Antibody substitutions against the response regulator DivK

The target is the bacterial polar-differentiation response regulator DivK: MSKKVLVVEDDPRSLKLVRDLVEALGYQALEAMNGLDGVIMAEEQHPDLIFMDIQMPVMDGLEAIKRIRALPSNNSIPIIVLTAYSLPTEESEIRASGCNDLMTKPIDTRRLVALLHEYLGAA

The starting antibody Fv, numbered sequentially along each chain, is: VH: QVQLVQSGAEVKKPGSSVKVSCKASGGSFSRRGIGWVRQAPGQGLEWMGVIYLRVDYIDYPQRFQGRVTITADESTATAYMELRSLRSDDTAVYYCARPSEENYRYGVFGYWGQGTLVTVSS VL: DIQMTQSPSSLSASVGDRVTITCRASDMIFNSLNWYQHKPGEAPKLLIYSDDKLQTGVPSRFSGSGSGTDFTLTINNLQPEDFATYYCQQRFSATPSFGGGTKVEIK

Backbone model:
Amino acid sequence: MSKKVLVVEDDPRSLKLVRDLVEALGYQALEAMNGLDGVIMAEEQHPDLIFMDIQMPVMDGLEAIKRIRALPSNNSIPIIVLTAYSLPTEESEIRASGCNDLMTKPIDTRRLVALLHEYLGAA
Amino acid sequence: QVQLVQSGAEVKKPGSSVKVSCKASGGSFSRRGIGWVRQAPGQGLEWMGVIYLRVDYIDYPQRFQGRVTITADESTATAYMELRSLRSDDTAVYYCARPSEENYRYGVFGYWGQGTLVTVSS
Amino acid sequence: DIQMTQSPSSLSASVGDRVTITCRASDMIFNSLNWYQHKPGEAPKLLIYSDDKLQTGVPSRFSGSGSGTDFTLTINNLQPEDFATYYCQQRFSATPSFGGGTKVEIK
Repeated sequence: MSKKVLVVEDDPRSLKLVRDLVEALGYQALEAMNGLDGVIMAEEQHPDLIFMDIQMPVMDGLEAIKRIRALPSNNSIPIIVLTAYSLPTEESEIRASGCNDLMTKPIDTRRLVALLHEYLGAA
Repeated sequence: QVQLVQSGAEVKKPGSSVKVSCKASGGSFSRRGIGWVRQAPGQGLEWMGVIYLRVDYIDYPQRFQGRVTITADESTATAYMELRSLRSDDTAVYYCARPSEENYRYGVFGYWGQGTLVTVSS
Repeated sequence: DIQMTQSPSSLSASVGDRVTITCRASDMIFNSLNWYQHKPGEAPKLLIYSDDKLQTGVPSRFSGSGSGTDFTLTINNLQPEDFATYYCQQRFSATPSFGGGTKVEIK
């Protein structure tokens, strides 16, 4: 059974980058392009880890995290935020949302691989 | 097999309200959103809103200006759409719809009710 | 809101024909374009989702293509049961929206 990684990202280029890395490492990649689909898939598919962008159509990532944490099950899944924000006040808000970690954009592939190994171990 | 069965046709006067029901059978009711779409005579399809109980999400388009309320009762597997302050241009067939079992993403509707004709006339 | 413009509004075709219907979005959308078939007296039926994915149980003579703002539904080898109105629909924004429809009529 391979572990499932949900990637929630509305930019197709970023989504493809993260998905391809997840799959290359031997995990099953799941995709959502807005926060609402992310919450739905977290509930339906029981991913082992979520990468969550912040700014997305329909529902943003902070709202999605709140809703995932309020689910009756699957509410403790590791969530790693992907953010373009670097200001301390924005980082504090993101960390208060209930995420486990964050990574700034542009995505550093070495950091992404390290985070996958930290939270999931080898595939 | 998922089936959506709607309440019967209604004739209403302007200024009144209507509440259309949509009962789901088969599959999990609370795990899927129930959306509402209408079609006025000679017109295309128009989005009216959605309720997604399991993820605590409800949304309506601004064009109904607070006239619509969508609710759901999980114990009876029934969703409701209430439209208030009815006008003659609210005459339409009203459909409920939900995602299929294999494609449960927001706004992809694989199962539809049979439709409910609401006629608004004086 | 994202507006969807379909063309043509109607077309006439014969059984066995290949027909194409176009849909244009007012803004770019990604993996979010659906196609529905609607016959009088029946509920709409999902044909295509996520731009080009065929819904289970839909004949393979239906196909979707396109991306971004421009999308096409193609019906190969048109059958008598395919005479209907076809709608595109986007789900990219919080307010999903439908195109105006394309009525496919017998020639």

Every structure and binding outcome here comes from computation rather than experiment.

1. If heavy Val55 to Ile, heavy Tyr104 to Arg and light Asn31 to Asp go into the starting design, our first reference, is the predicted complex more or less stable? Result: Much less stable. In the reference, Val55 in CDR-H2 rests on target Val39 and Ile40, Tyr104 in CDR-H3 lies across target Ile40, Glu44 and Gln45, and Asn31 touches target Met33. The variant has no reliable pose, leaving the responsible substitution unclear.

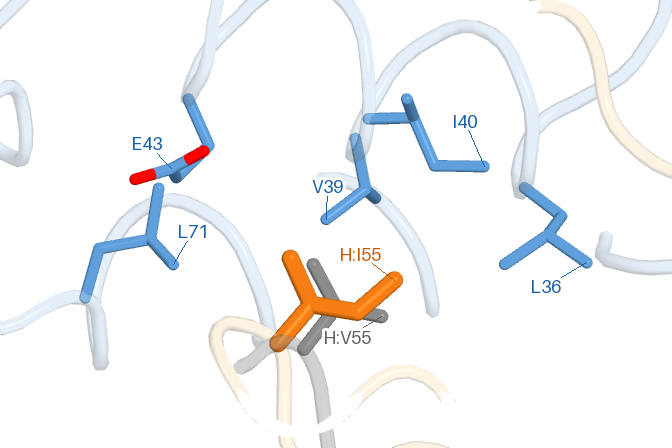
Heavy Val55 to Ile near target Val39 and Ile40, with the old side chain gray, the new one orange and target residues blue. Each close-up shows one of several predicted models, with close polar atoms joined by dashes; some don't hold up in repeat predictions, and the text doesn't count them.

2. Should a design with heavy Arg31 to Phe, Val55 to Pro and Tyr57 to Pro be considered a predicted downgrade? Result: Yes, a large one, with no dependable placement. Phenylalanine cannot keep the salt bridge from Arg31, in CDR-H1, to target Glu44. The prolines may distort CDR-H2, where the Val55 backbone hydrogen-bonds to target Arg67.

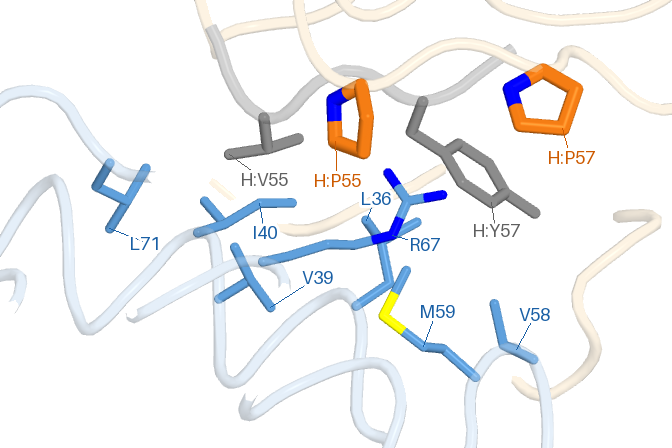
Heavy Val55 to Pro and Tyr57 to Pro, overlaid on the reference pose near target Leu36, Val39 and Arg67.

3. Might heavy Arg31 to Glu, Asp56 to Gly and Tyr106 to Phe, with light Ser93 to Arg, be expected to bind more poorly? Result: Yes, far poorer binding is expected, and the pose is uncertain. Glu31 would plausibly repel target Glu44, while glycine could loosen the backbone through which Asp56 holds target Arg67. Neither explanation is tested alone.

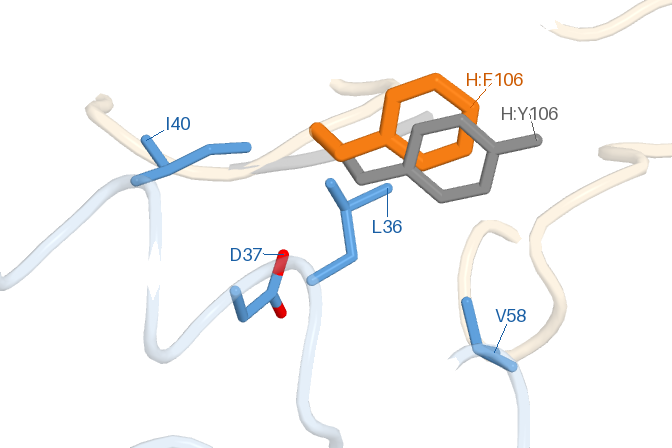
Heavy Tyr106 to Phe near target Leu36, Asp37 and Val58.

4. Suppose heavy Arg31 to Lys, Arg54 to Val, Tyr104 to Pro and Gly110 to Ala are introduced. What happens to predicted binding? Result: Probably little change, so the reference stays. Val54 gives up the salt bridge to target Glu43, but Lys31 now pairs with that residue. Pro104 still covers target Ile40 and Glu44 while losing Gln45, and heavy Arg105 gains target Met41. Gains and losses may cancel.

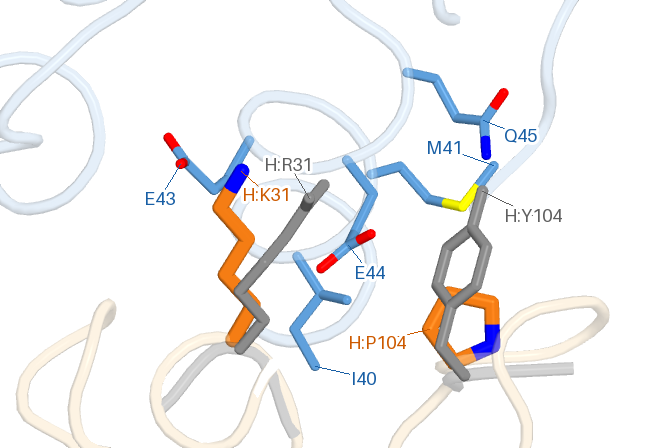
Heavy Tyr104 to Pro and Arg31 to Lys near target Ile40, Glu43 and Glu44.

5. If heavy Tyr57 to Gln goes in, is the modelled complex more or less stable? Result: Much less stable, without a trustworthy pose. The tyrosine lies against target Leu36 and Met59, and a flexible, polar glutamine is probably a poor replacement on this greasy patch.

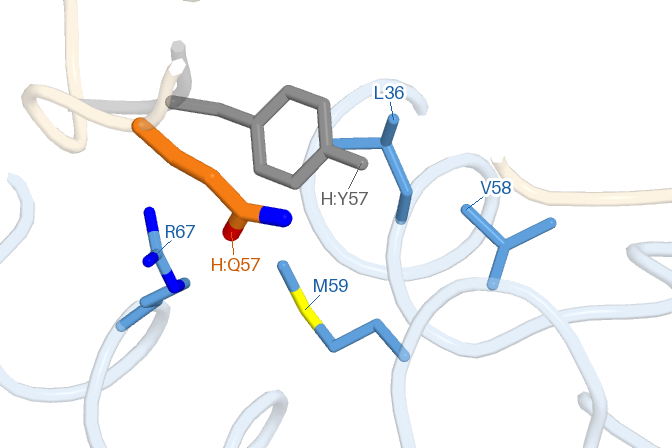
Heavy Tyr57 to Gln, overlaid on the reference pose near target Leu36 and Met59.

6. Is heavy Val55 to Ala, Tyr104 to Val and Arg105 to Gly, with light Ser93 to Val, a predicted downgrade? Result: Yes, a severe one, and no clear pose emerges. The heavy substitutions all shrink contacting side chains, probably leaving gaps. Arg105 in the reference lies against target Asp37 and hydrogen-bonds to the target Glu31 backbone, beyond glycine's reach.

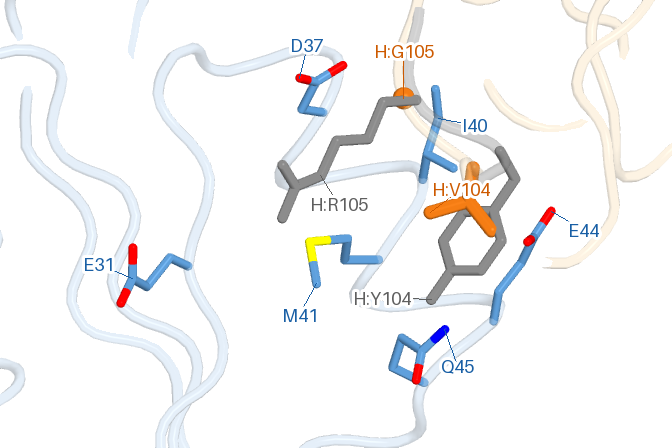
Heavy Tyr104 to Val and Arg105 to Gly near target Glu31, Asp37 and Ile40.

7. Might heavy Tyr57 to Leu and Arg105 to His be expected to weaken binding? Result: Yes, greatly, and the model finds no secure placement. Leucine is hydrophobic but lacks the flat ring that meets target Leu36 and Met59, while histidine may be too short to reach target Glu31. Either could be responsible.

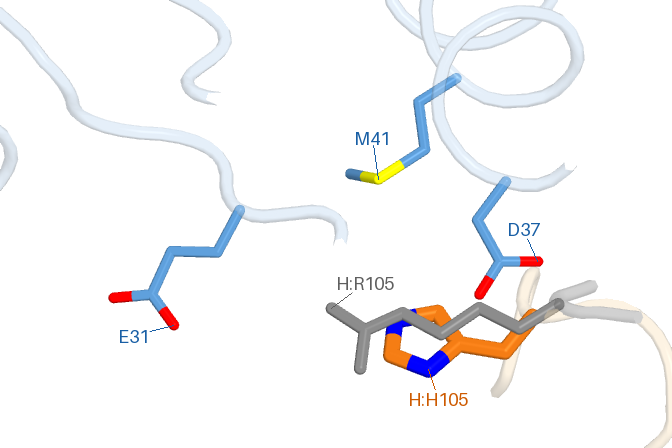
Heavy Arg105 to His, overlaid on the reference pose near target Glu31 and Asp37.

8. Suppose heavy Arg54 to Lys, Asp56 to Trp and Tyr57 to Phe are introduced. What happens to predicted binding? Result: It weakens sharply, leaving the pose unresolved. Lysine keeps the charge that faces target Glu43, and phenylalanine keeps the ring. Bulky Trp56 might disrupt the loop beside target Arg67, but the milder substitutions cannot be cleared.

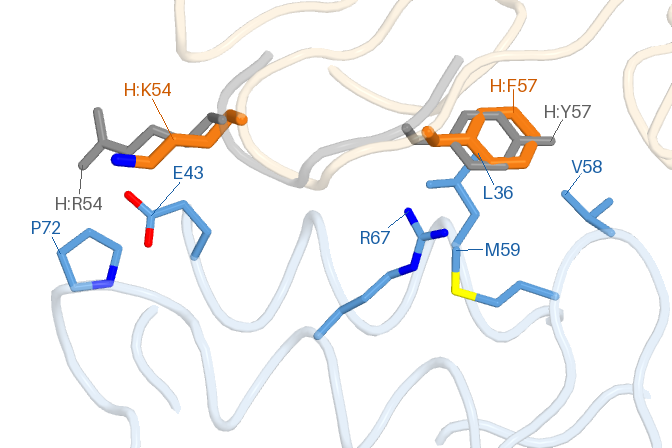
Heavy Tyr57 to Phe and Arg54 to Lys near target Leu36, Glu43 and Met59.

9. If light Phe92 to Trp goes in, is the predicted complex more or less stable? Result: More stable, and this design becomes the reference. Phe92, in CDR-L3, rests on target Pro57. Tryptophan keeps that contact and extends to target Asp10 and Met33, suggesting that its broader ring covers more of these target loops.

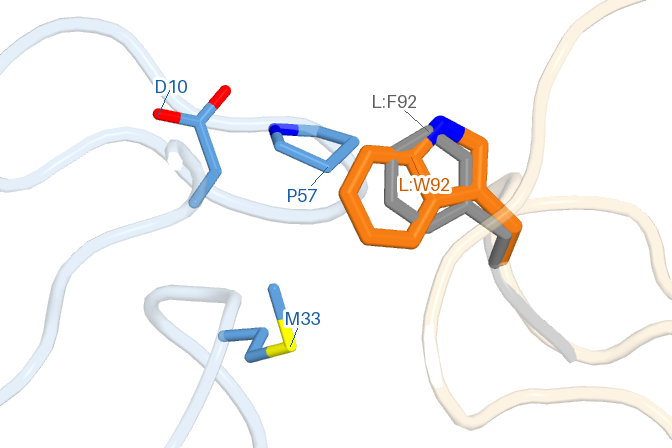
Light Phe92 to Trp near target Asp10, Met33 and Pro57.

10. Should heavy Tyr52 to Glu, Val55 to Thr, Tyr57 to Phe and Tyr104 to Trp count as a predicted downgrade? Result: Yes, a large one. Glu52 only grazes target Leu36 and Ile40, placing a charge beside hydrophobic surface. Thr55 trades target Ile40 for Leu36, and Trp104 loses target Glu44 and Gln45, although Phe57 keeps its partners. Poorer coverage of Ile40 may contribute.

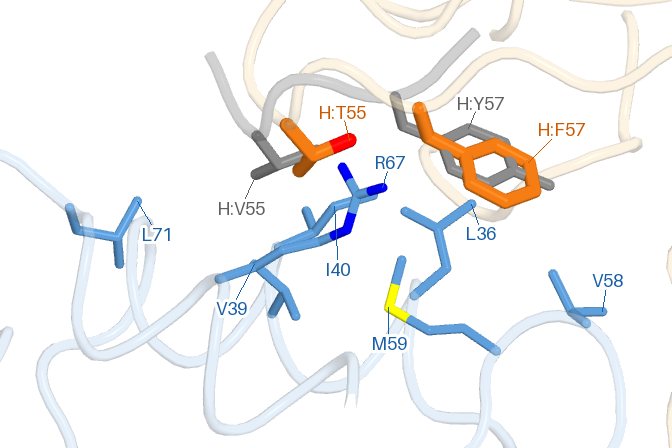
Heavy Val55 to Thr and Tyr57 to Phe near target Leu36, Ile40 and Met59.

11. Might heavy Val55 to Asn be expected to bind more poorly? Result: Yes, far poorer binding is expected, with no convincing pose. A polar amide probably suits target Val39 and Ile40 badly. Designs with Ile, Pro, Ala or Thr here also fare poorly, so exact shape may matter too, though each carries other substitutions.

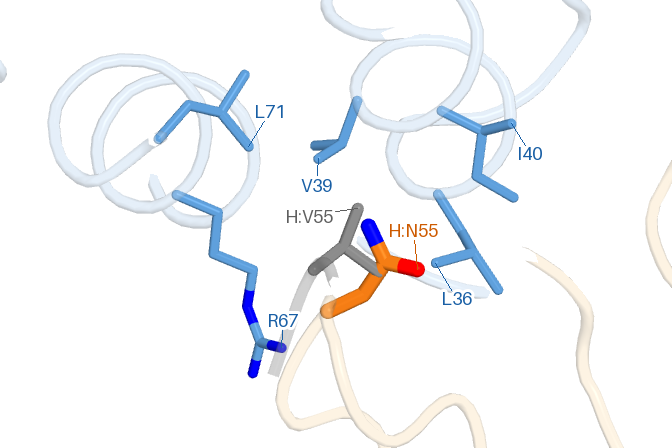
Heavy Val55 to Asn near target Val39, Ile40 and Arg67.

12. Suppose heavy Tyr52 to Phe is introduced. What happens to predicted binding? Result: It weakens greatly, and the placement becomes unreliable. Tyr52, in CDR-H2, leans on target Ile40. Only its hydroxyl is removed, and that group has no modelled hydrogen bond to the target, so the contacts do not explain the loss.

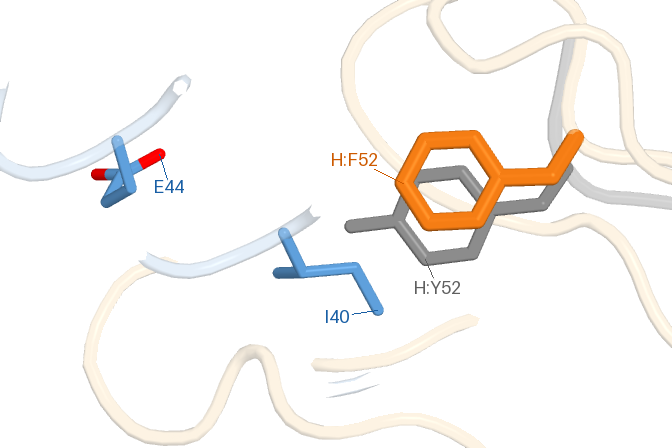
Heavy Tyr52 to Phe near target Ile40 and Glu44.

13. If heavy Tyr104 to Phe goes in with light Phe30 to Leu, Arg91 to Lys and Ser93 to Asn, is the modelled complex more or less stable? Result: Less stable. The pose shifts, with Asn93 hydrogen-bonding to target Asp10 and Asn34 and Lys91 keeping the salt bridge to target Asp37. However, Phe104 loses target Ile40 and the Gln45 hydrogen bond, Leu30 leaves target Met33, and heavy Arg105 and Tyr106 release Asp37. These losses apparently outweigh the gains.

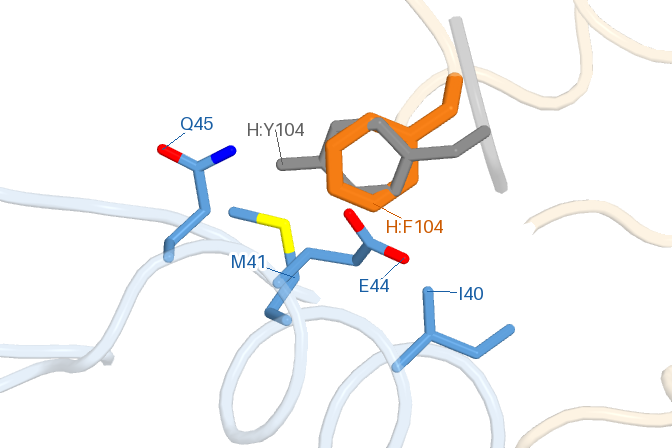
Heavy Tyr104 to Phe near target Ile40, Met41 and Gln45.

14. Is heavy Arg54 to Val with light Ser32 to Gln a predicted downgrade? Result: No, an upgrade, and both substitutions enter the reference. Val54 stays against target Glu43 without the salt bridge, which appears dispensable, as in design 4. Gln32 merely brushes target Met33, and contacts elsewhere are lost, so the interface offers no clear reason for the gain.

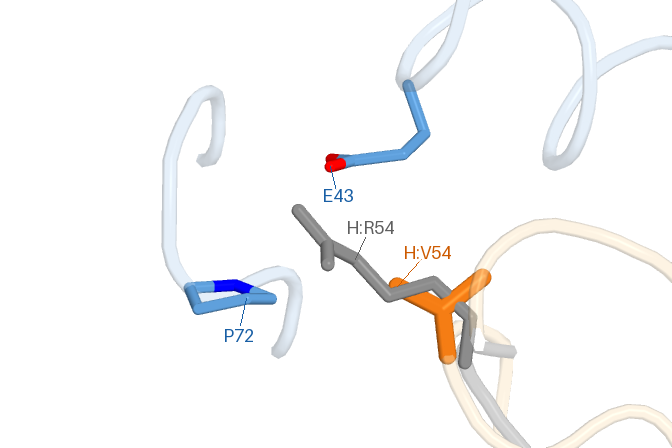
Heavy Arg54 to Val near target Glu43 and Pro72.

15. Might heavy Tyr52 to Leu and Tyr57 to Arg, with light Phe30 to Leu and Arg91 to Tyr, be expected to bind more poorly? Result: Yes, much more poorly, with no dependable pose. Arg57 would bring charge to target Leu36 and Met59, and Tyr91 cannot form the salt bridge to target Asp37. Both are plausible costs, but neither is isolated.

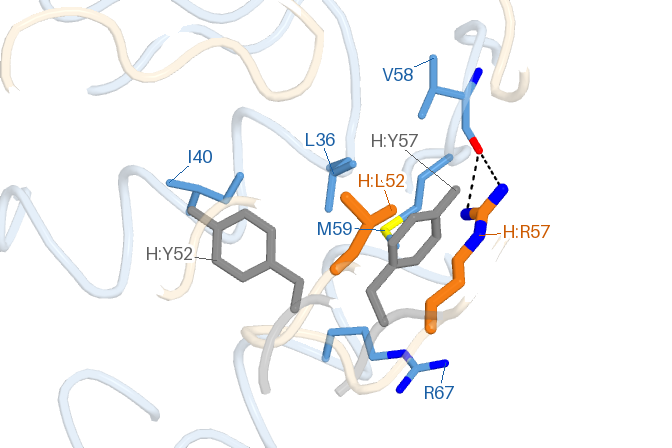
Heavy Tyr57 to Arg and Tyr52 to Leu near target Leu36, Ile40 and Met59.

16. Suppose heavy Tyr52 to Ile, Tyr106 to Phe and Gly110 to Ala are introduced. What happens to predicted binding? Result: It improves, and this design becomes the reference. Ile52 meets target Leu36 instead of Ile40, a suitable hydrophobic pairing. Phe106 preserves the contacts with target Leu36 and Val58 and the backbone hydrogen bond to target Asp37, so the hydroxyl seems unnecessary. Ala110 makes no lasting contact. Heavy Arg31 and Arg105 gain hydrogen bonds to the target backbone, but credit cannot be assigned to one substitution.

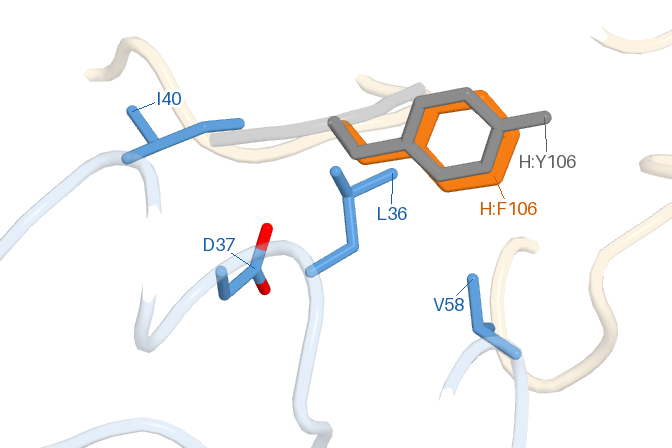
Heavy Tyr106 to Phe near target Leu36, Asp37 and Val58.

17. If heavy Pro99 to Thr, Ser100 to Gly and Val108 to Ile go in with light Phe30 to Tyr, is the predicted complex more or less stable? Result: More stable, and all are kept. Tyr30, in CDR-L1, holds target Pro12 and recovers Met33, lost in design 16. The heavy substitutions make no persistent target contact but might reshape CDR-H3, where Arg105 gains target Met41. Their separate effects are unknown.

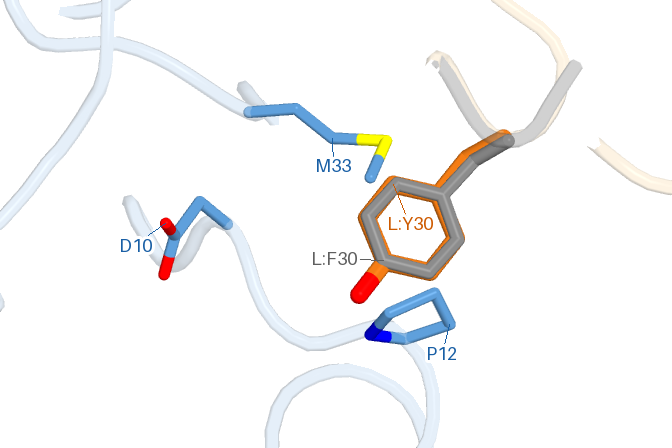
Light Phe30 to Tyr near target Pro12 and Met33.

Design 17 is the best overall, with a confidently modelled interface and far better predicted binding than the start: VH: QVQLVQSGAEVKKPGSSVKVSCKASGGSFSRRGIGWVRQAPGQGLEWMGVIILVVDYIDYPQRFQGRVTITADESTATAYMELRSLRSDDTAVYYCARTGEENYRFGIFAYWGQGTLVTVSS VL: DIQMTQSPSSLSASVGDRVTITCRASDMIYNQLNWYQHKPGEAPKLLIYSDDKLQTGVPSRFSGSGSGTDFTLTINNLQPEDFATYYCQQRWSATPSFGGGTKVEIK

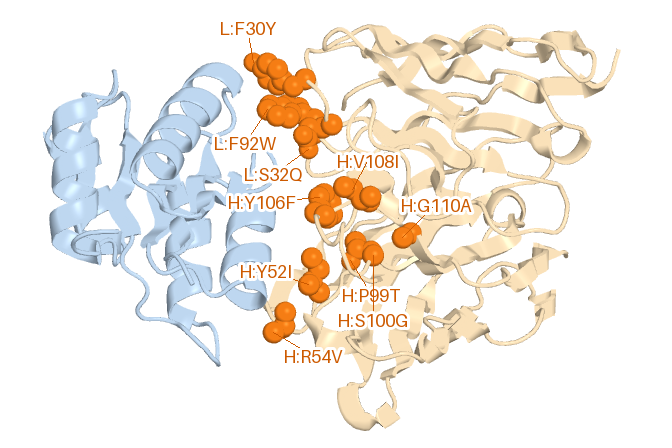
The final complex, with the target pale blue, the binder pale orange and side chains that differ from the start as orange spheres.

The predictions favor hydrophobic coverage of target Leu36, Val39, Ile40, Val58 and Met59, supplied by heavy Ile52, Val55, Tyr57, Tyr104 and Phe106. On the target loops, they favor broad aromatics: light Trp92 at Asp10 and Pro57, and light Tyr30 at Pro12 and Met33. The best models keep positive charge facing the target's acids, with heavy Arg31 and Arg32 at Glu44 and light Arg91 at Asp37. Heavy Arg105 reaches the target Glu31 backbone, and the backbone of heavy Val55 and Asp56 holds target Arg67. A small nonpolar residue suffices at heavy 54.

The clearest substitutions to avoid, each predicted to be costly alone, are heavy Val55 to Asn, Tyr57 to Gln and Tyr52 to Phe. Evidence from combined substitutions also argues, less firmly, against acids at heavy 31 or 52, prolines in CDR-H2 and shortening heavy Arg105.